# Fitting a nanobody to a fungal NR2C2-associated protein

An arginine sits on a strand of the target, with phenylalanines and a leucine on nearby loops. The target is nuclear receptor 2C2-associated protein, or possibly one domain of it, from a fungus of uncertain classification. The binder is a nanobody.

Target sequence: MTSLLNKDCRIKVSSVLNRETTLYGKQFLTDDNEETCWNSESGTPQFIMVDFGRKVLVETIQLMFQGGFVGKTCQLLAWTDDNEFVEMMRFYPEDINPMQIFAENQRQETSRVKIIFESSTDFFGRITVYKLDILGRDV

Starting nanobody: EVKLVESGGGLVQPGGSLRLSCAASGSIRSFHAIGWYRQTPGKQRDLVADIISGVIKFYGDSVKGRFTISRDNTKNTVYLQMNSLKPEDTAVYYCYGILPRGGKYWGQGTQVTVSS

Folding the sequences together gives this model.
């Protein structure tokens, strides 16, 4: 089980705070720098989408939030050959700063996942993530 | 340790104005978020306004256009200018701050009463 994230993956986020992508953009999810982060706009839902560019088996999702701006109710969706996202799991991060790990059990082959933050611990629905990792296996 | 101290609350007539101040014990530039919540008895705290990363301001829908949040970095103070006050703005107003990768810190609160 290794990180599935590399330079060939394409990441999309639902929004970036004040559209300041140079300060708060998606690139800060995977730069391995705890001083930088993705900040979303206000409103729910927010999401992170990852296109692996290949078929993978996702085993864990790892997220490091800013406490106070944590996804309270979350989904992991996987893209299927039927051209639709299916739910892999629901997960409920704690409102804390350290890295949190969420294990997926369905072993669905996919080339693309979507992490949906349906609600936030922030009153305005904002999400702040310092680090994202996705561990699993290539198919 | 972060300390936040509010001042400027009081009694005001509907349509009036007040300015709240929140003095911080450390540099307000270091906060990920700093701003104001309010609480009416028996209700959850509502986010009134805050400043994210020192520059980006957010306002609750019920106060947008009437309240203005601002900061003075040299005085380590955040202000809430409240104009066109309504009876429903009556609450205890709390300053709060969030440090990067840290928790949320609260002041003791200041009472604002808008007489009907």
């Amino acid at each position: 089980m290794t990180s599935l994230l590399n330079k060939d993956c394409r990441i999309k986020v639902s929004s970036v705070l004040n559209r300041e992508t140079t300060l708060y953009g998606k690139q800060f999810l995977t730069d391995d720098n705890e001083e930088t982060c993705w900040n979303s706009e206000s409103g729910t839902p927010q999401f992170i989408m990852v296109d692996f560019g290949r078929k993978v088996l996702v085993e864990t999702i790892q997220l490091m939030f800013q406490g106070g701006f944590v996804g309270k109710t979350c989904q992991l969706l996987a893209w299927t050959d039927d051209n639709e996202f299916v739910e892999m799991m629901r997960f409920y991060p704690e409102d804390i700063n350290p890295m949190q790990i969420f294990a997926e059990n369905q072993r669905q082959e996919t080339s693309r996942v979507k992490i949906i933050f349906e609600s936030s611990t922030d009153f305005f629905g904002r999400i702040t993530v310092y680090k994202l990792d996705i561990l699993g296996r290539d198919v | 340790e972060v300390k936040l101290v509010e001042s400027g609350g009081g009694l005001v007539q509907p349509g009036g104005s007040l300015r709240l101040s929140c003095a911080a014990s450390g540099s307000i530039r270091s906060f990920h978020a700093i701003g104001w919540y309010r609480q009416t008895p028996g209700k959850q705290r509502d986010l009134v306004a805050d400043i994210i990363s020192g520059v980006i301001k957010f306002y609750g829908d019920s106060v947008k256009g009437r309240f203005t949040i601002s900061r003075d970095n040299t005085k380590n103070t955040v202000y809430l200018q409240m104009n066109s006050l309504k009876p429903e703005d009556t609450a205890v107003y709390y300053c709060y701050g969030i440090l990067p990768r840290g928790g949320k810190y609260w002041g003791q609160g200041t009472q604002v009463t808008v007489s009907s």

Numbering runs sequentially along each chain, not by an antibody scheme. That arginine, the target's R126, starts out in a salt bridge with binder D50. Every structure and outcome here is computed, not measured. Each trial swaps binder residues in the running best, initially the starting nanobody.

## Trial 1: F58->A

We need a binder at least as good as the running best. Does F58->A clear that bar?

Result: No, it is predicted to fall short. In CDR2, F58 lies against the target's L17, S42, F124 and R126. Alanine reaches only F124, probably leaving a gap where the ring was. F58 stays.

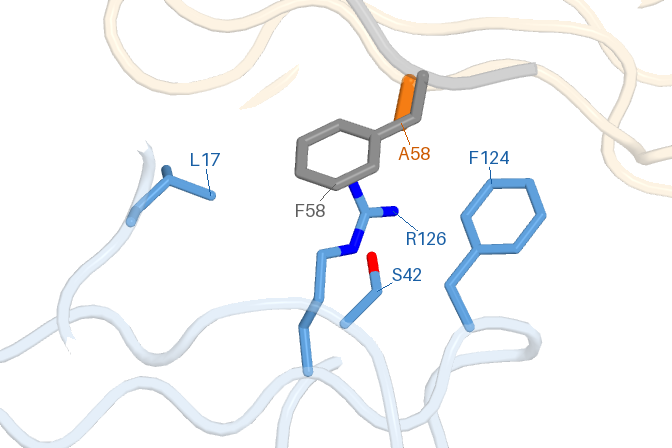
F58->A beside L17, S42, F124 and R126, with the old side chain gray, the new one orange and target residues blue. Dashes in these pictures mark polar contacts in a single prediction; the text follows the consensus of the predictions, so the two can differ.

## Trial 2: Y59->L + I98->D

Is Y59->L + I98->D likely to strengthen binding?

Result: No, it probably weakens it greatly. Y59 in CDR2 only grazes the target's F124, while I98 in CDR3 rests on target F69. The variant cannot be placed reliably. A charge beside an aromatic ring may be costly, but either swap could be responsible. Both are dropped.

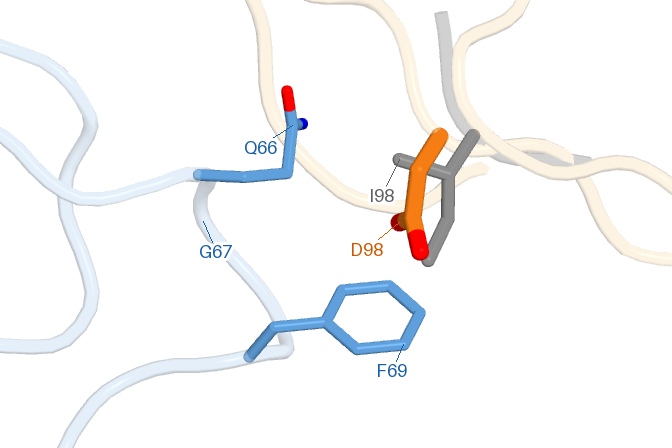
I98->D near the target's Q66, G67 and F69.

## Trial 3: K104->R

How does K104->R stack up against the running best?

Result: Roughly level in predicted binding. K104 in CDR3 has no lasting contact, and arginine merely brushes the target's G68 and D95. Elsewhere, binder F58 leaves target S42, I98 leaves target F69, and G102 loses its backbone hydrogen bond to target Q66. Lysine stays.

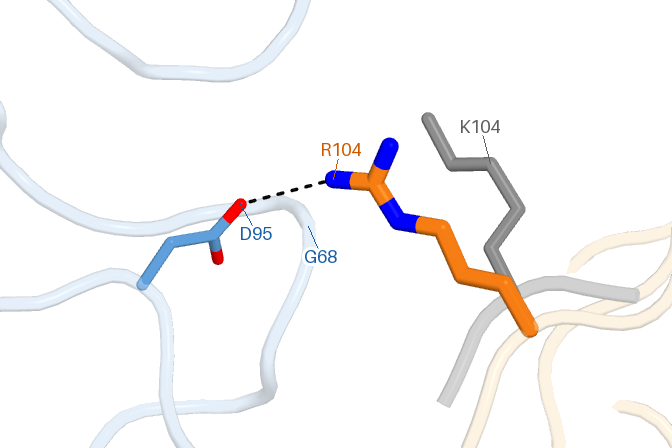
K104->R near the target's G68 and D95.

## Trial 4: F58->L

Is F58->L likely to gain or lose affinity?

Result: It is likely to lose affinity. The model finds no dependable placement for this variant. Leucine is hydrophobic too, so the target's L17, F124 and R126 may need the broad, flat face of a ring. F58 stays.

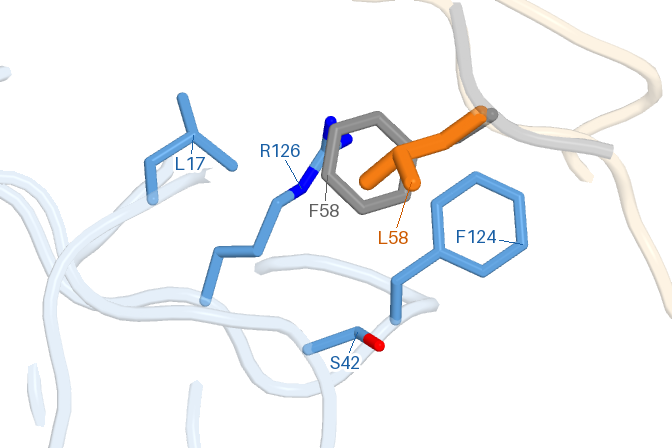
F58->L beside the target's L17, S42, F124 and R126.

## Trial 5: I98->V

Suppose we introduce I98->V. What happens to binding?

Result: Predicted binding stays put. The shorter valine touches the target's Q66 instead of F69, suggesting that a branched hydrophobic residue can serve here without that particular contact. Isoleucine is kept.

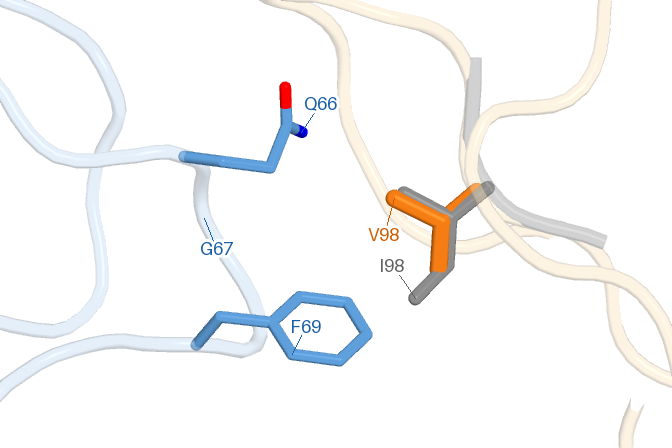
I98->V near the target's Q66, G67 and F69.

## Trial 6: I52->N

Does I52->N at least match the running best?

Result: Yes, and it is predicted to surpass it. In CDR2, I52 presses against the target's L17, F69 and R126. Asparagine instead forms a hydrogen bond to R126, and binder H32 gains one to target T128. A small polar group may suit the charged arginine better. This becomes the running best.

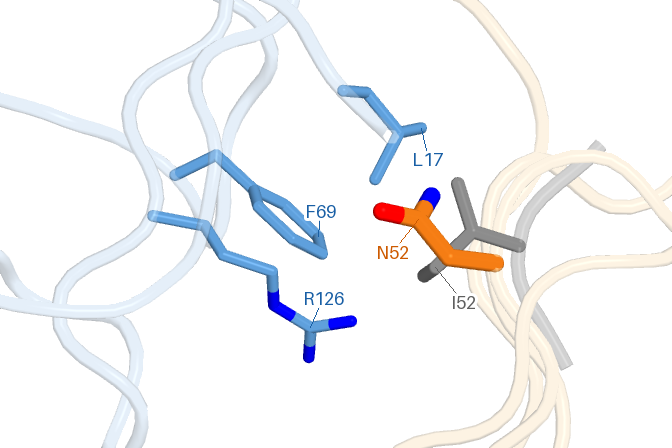
I52->N among the target's L17, F69 and R126.

## Trial 7: K104->R

With N52 in place, is K104->R likely to strengthen binding?

Result: Yes, likely. Where lysine makes no stable contact, arginine now forms a salt bridge with the target's D95, a plausible source of the gain. The same swap was neutral in trial 3, and the contacts do not explain why the bridge forms only now. R104 is carried forward.

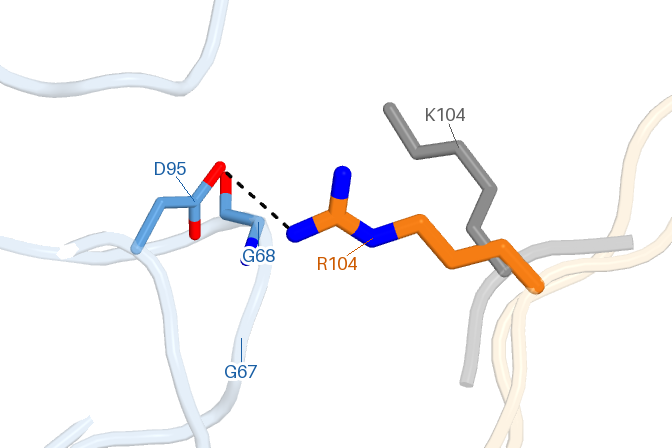
K104->R near the target's G67, G68 and D95.

## Trial 8: H32->Q + S53->M

Where does H32->Q + S53->M stand against the running best?

Result: Far behind it in predicted binding. In CDR1, glutamine keeps histidine's contacts with the target's Q66 and F69 and its hydrogen bond to T128, adding one to N39. In CDR2, methionine touches target L17 as well as serine's partner, Y24. These contacts do not explain the loss, and neither swap is tested alone. Both are dropped.

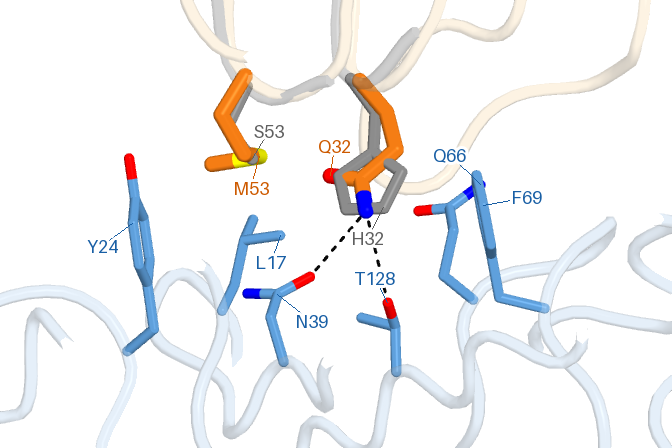
H32->Q + S53->M with the target's L17, Y24, N39, Q66, F69 and T128.

## Trial 9: F58->N + Y59->F

Should F58->N + Y59->F gain or lose affinity?

Result: It is expected to lose a great deal. Asparagine hydrogen-bonds to the target's S42 and still touches F124, but gives up L17 and R126. Position 59 skims F124 with either residue. Given the earlier swaps at 58, the missing ring is the likelier cause. Neither swap is kept.

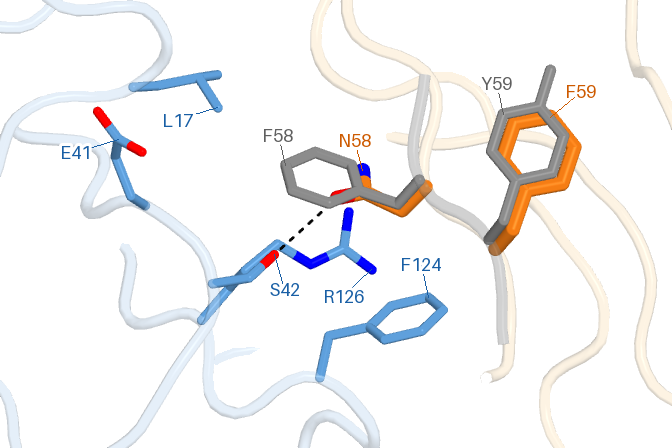
F58->N + Y59->F near the target's L17, S42, F124 and R126.

## Trial 10: N52->I + I56->G

What happens to binding with N52->I + I56->G?

Result: Predicted binding decreases sharply. Isoleucine at 52 regains the target's F69 but undoes an earlier improvement. Glycine at 56, also in CDR2, abandons target L17 and N18. New backbone hydrogen bonds, from binder S53 to target Y24 and binder V55 to N18, apparently cannot compensate. Both swaps may contribute, and both are dropped.

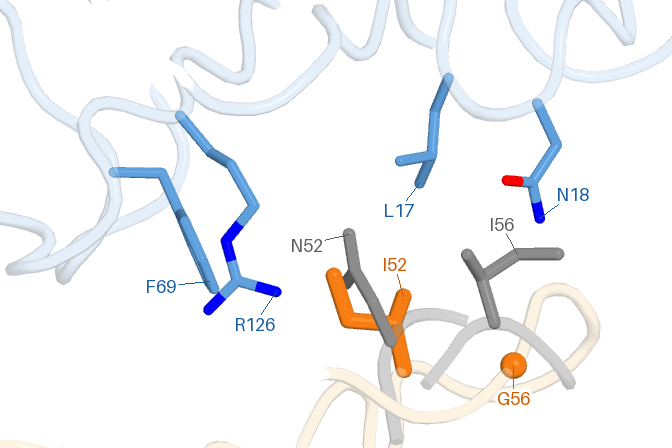
N52->I + I56->G beside the target's L17, N18, F69 and R126.

## Trial 11: F58->A

With N52 and R104 present, does F58->A hold its own against the running best?

Result: No, it is predicted to fall far short. Alanine again retains only the target's F124. Binder I56 also loses target L17 and N18, although binder S53 and V55 make new contacts nearby. The ring may help position its neighbors in CDR2. F58 stays.

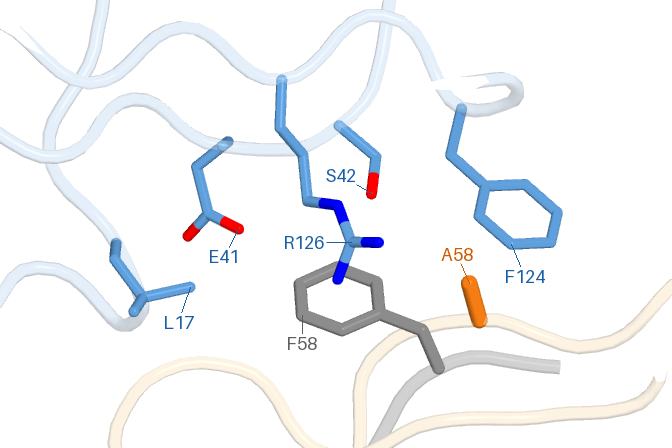
F58->A near the target's L17, E41, S42, F124 and R126.

## Trial 12: R101->Y

Is R101->Y likely to strengthen binding?

Result: No, it probably weakens it severely. In CDR3, R101 forms a salt bridge with the target's E34 and lies against Y130. Tyrosine still touches both, adds M64 and hydrogen-bonds to the backbone of E34 and E35, but the bridge is gone. This acidic loop seems to prefer a positive partner. R101 stays.

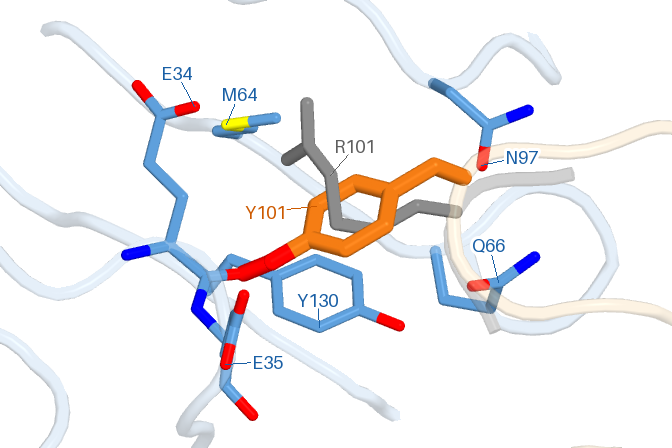
R101->Y among the target's E34, E35, M64, Q66 and Y130.

## Trial 13: S53->V + P100->A

How does S53->V + P100->A compare with the running best?

Result: It comes out ahead in predicted binding. Valine keeps serine's contact with the target's Y24 and adds L17. In CDR3, alanine only brushes target Q66 and Y130, as proline does. Compact hydrophobic packing may help, but methionine reached the same partners in trial 8, and removing proline could also matter. Both swaps are carried forward, with neither credited alone.

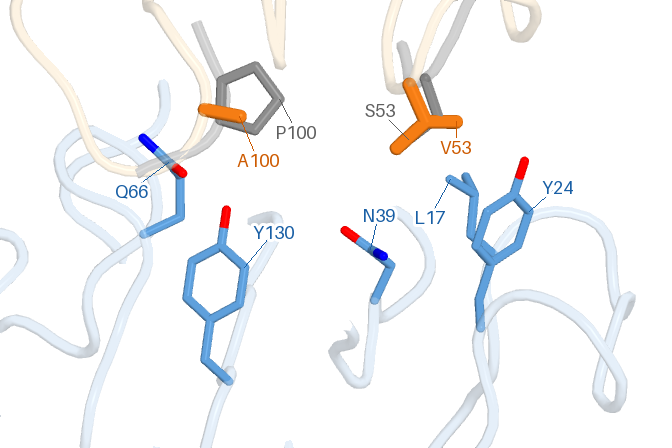
S53->V + P100->A with the target's L17, Y24, N39, Q66 and Y130.

## Trial 14: L99->R

Is L99->R likely to gain or lose affinity?

Result: Likely neither, as affinity probably holds. This CDR3 position hydrogen-bonds to the target's Q66 through its backbone with either residue, which may be why the side chain matters little. Leucine is kept.

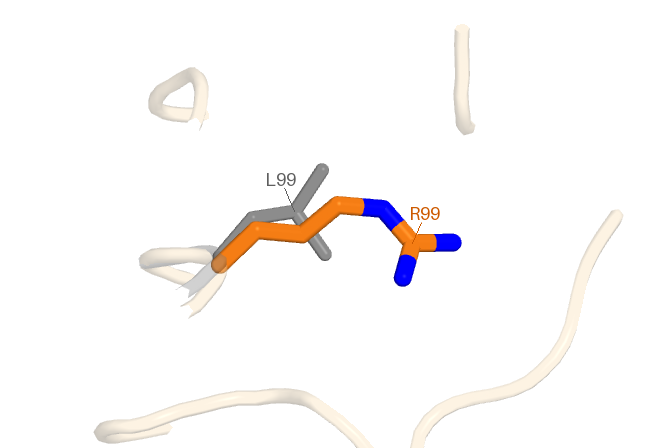
L99->R, with no target residue close enough to draw.

## Trial 15: I98->P

If we introduce I98->P, what happens to binding?

Result: Predicted binding drops steeply. Isoleucine rests on the target's F69, whereas the proline variant has no trustworthy modelled position. Proline restricts the backbone and lacks an amide hydrogen, so it may distort the base of CDR3. I98 stays.

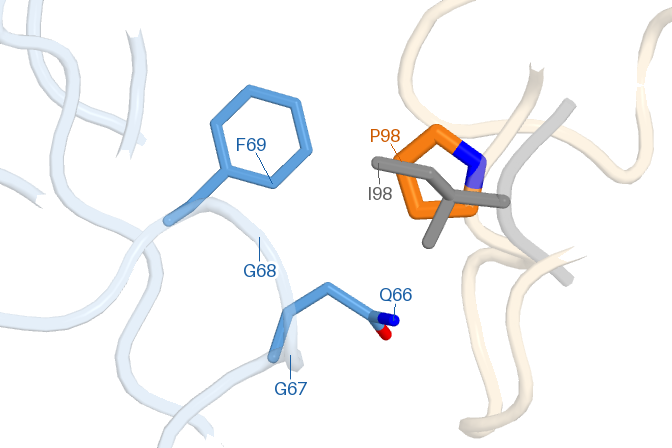
I98->P near the target's Q66, G67, G68 and F69.

## What this target wants

The best design comes from trial 13 and carries I52->N + S53->V + P100->A + K104->R. Its interface is modelled with confidence, and it is predicted to bind far better than the start.

Final nanobody: EVKLVESGGGLVQPGGSLRLSCAASGSIRSFHAIGWYRQTPGKQRDLVADINVGVIKFYGDSVKGRFTISRDNTKNTVYLQMNSLKPEDTAVYYCYGILARGGRYWGQGTQVTVSS

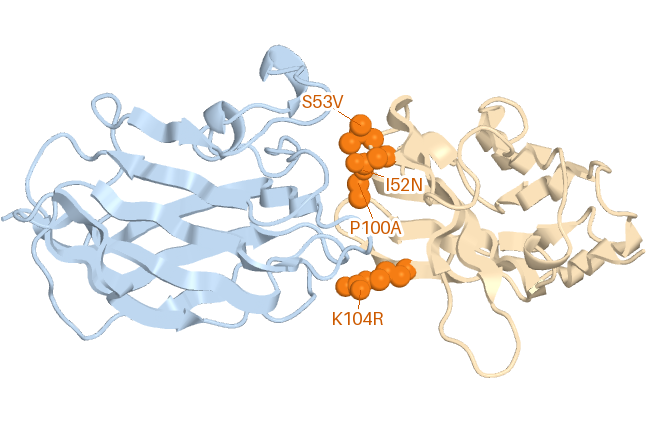
The final complex, with the target pale blue, the binder pale orange and the side chains changed from the start as orange spheres.

Around the target's R126, the predictions favor an aromatic ring at binder position 58 and asparagine over isoleucine at 52, though asparagine's hydrogen bond does not persist in later models. They also favor arginine at 104, facing target D95, and at 101, beside the acidic E34 loop, although the final model shows R101 hydrogen-bonding there without a salt bridge. Position 98 accepts isoleucine or valine, 99 tolerates leucine or arginine, and V53 and A100 are favored as a pair.

Other binder residues support the interface without being tested alone. D50 pairs with target R126, H32 and A33 cover F69, L47 meets F123 and F124, and I56 lies on L17 and N18.

The predictions argue against losing the ring at 58, tyrosine at 101 and proline at 98. Aspartate at 98, glycine at 56, glutamine at 32 and methionine at 53 are suspect, but each appears only alongside another swap.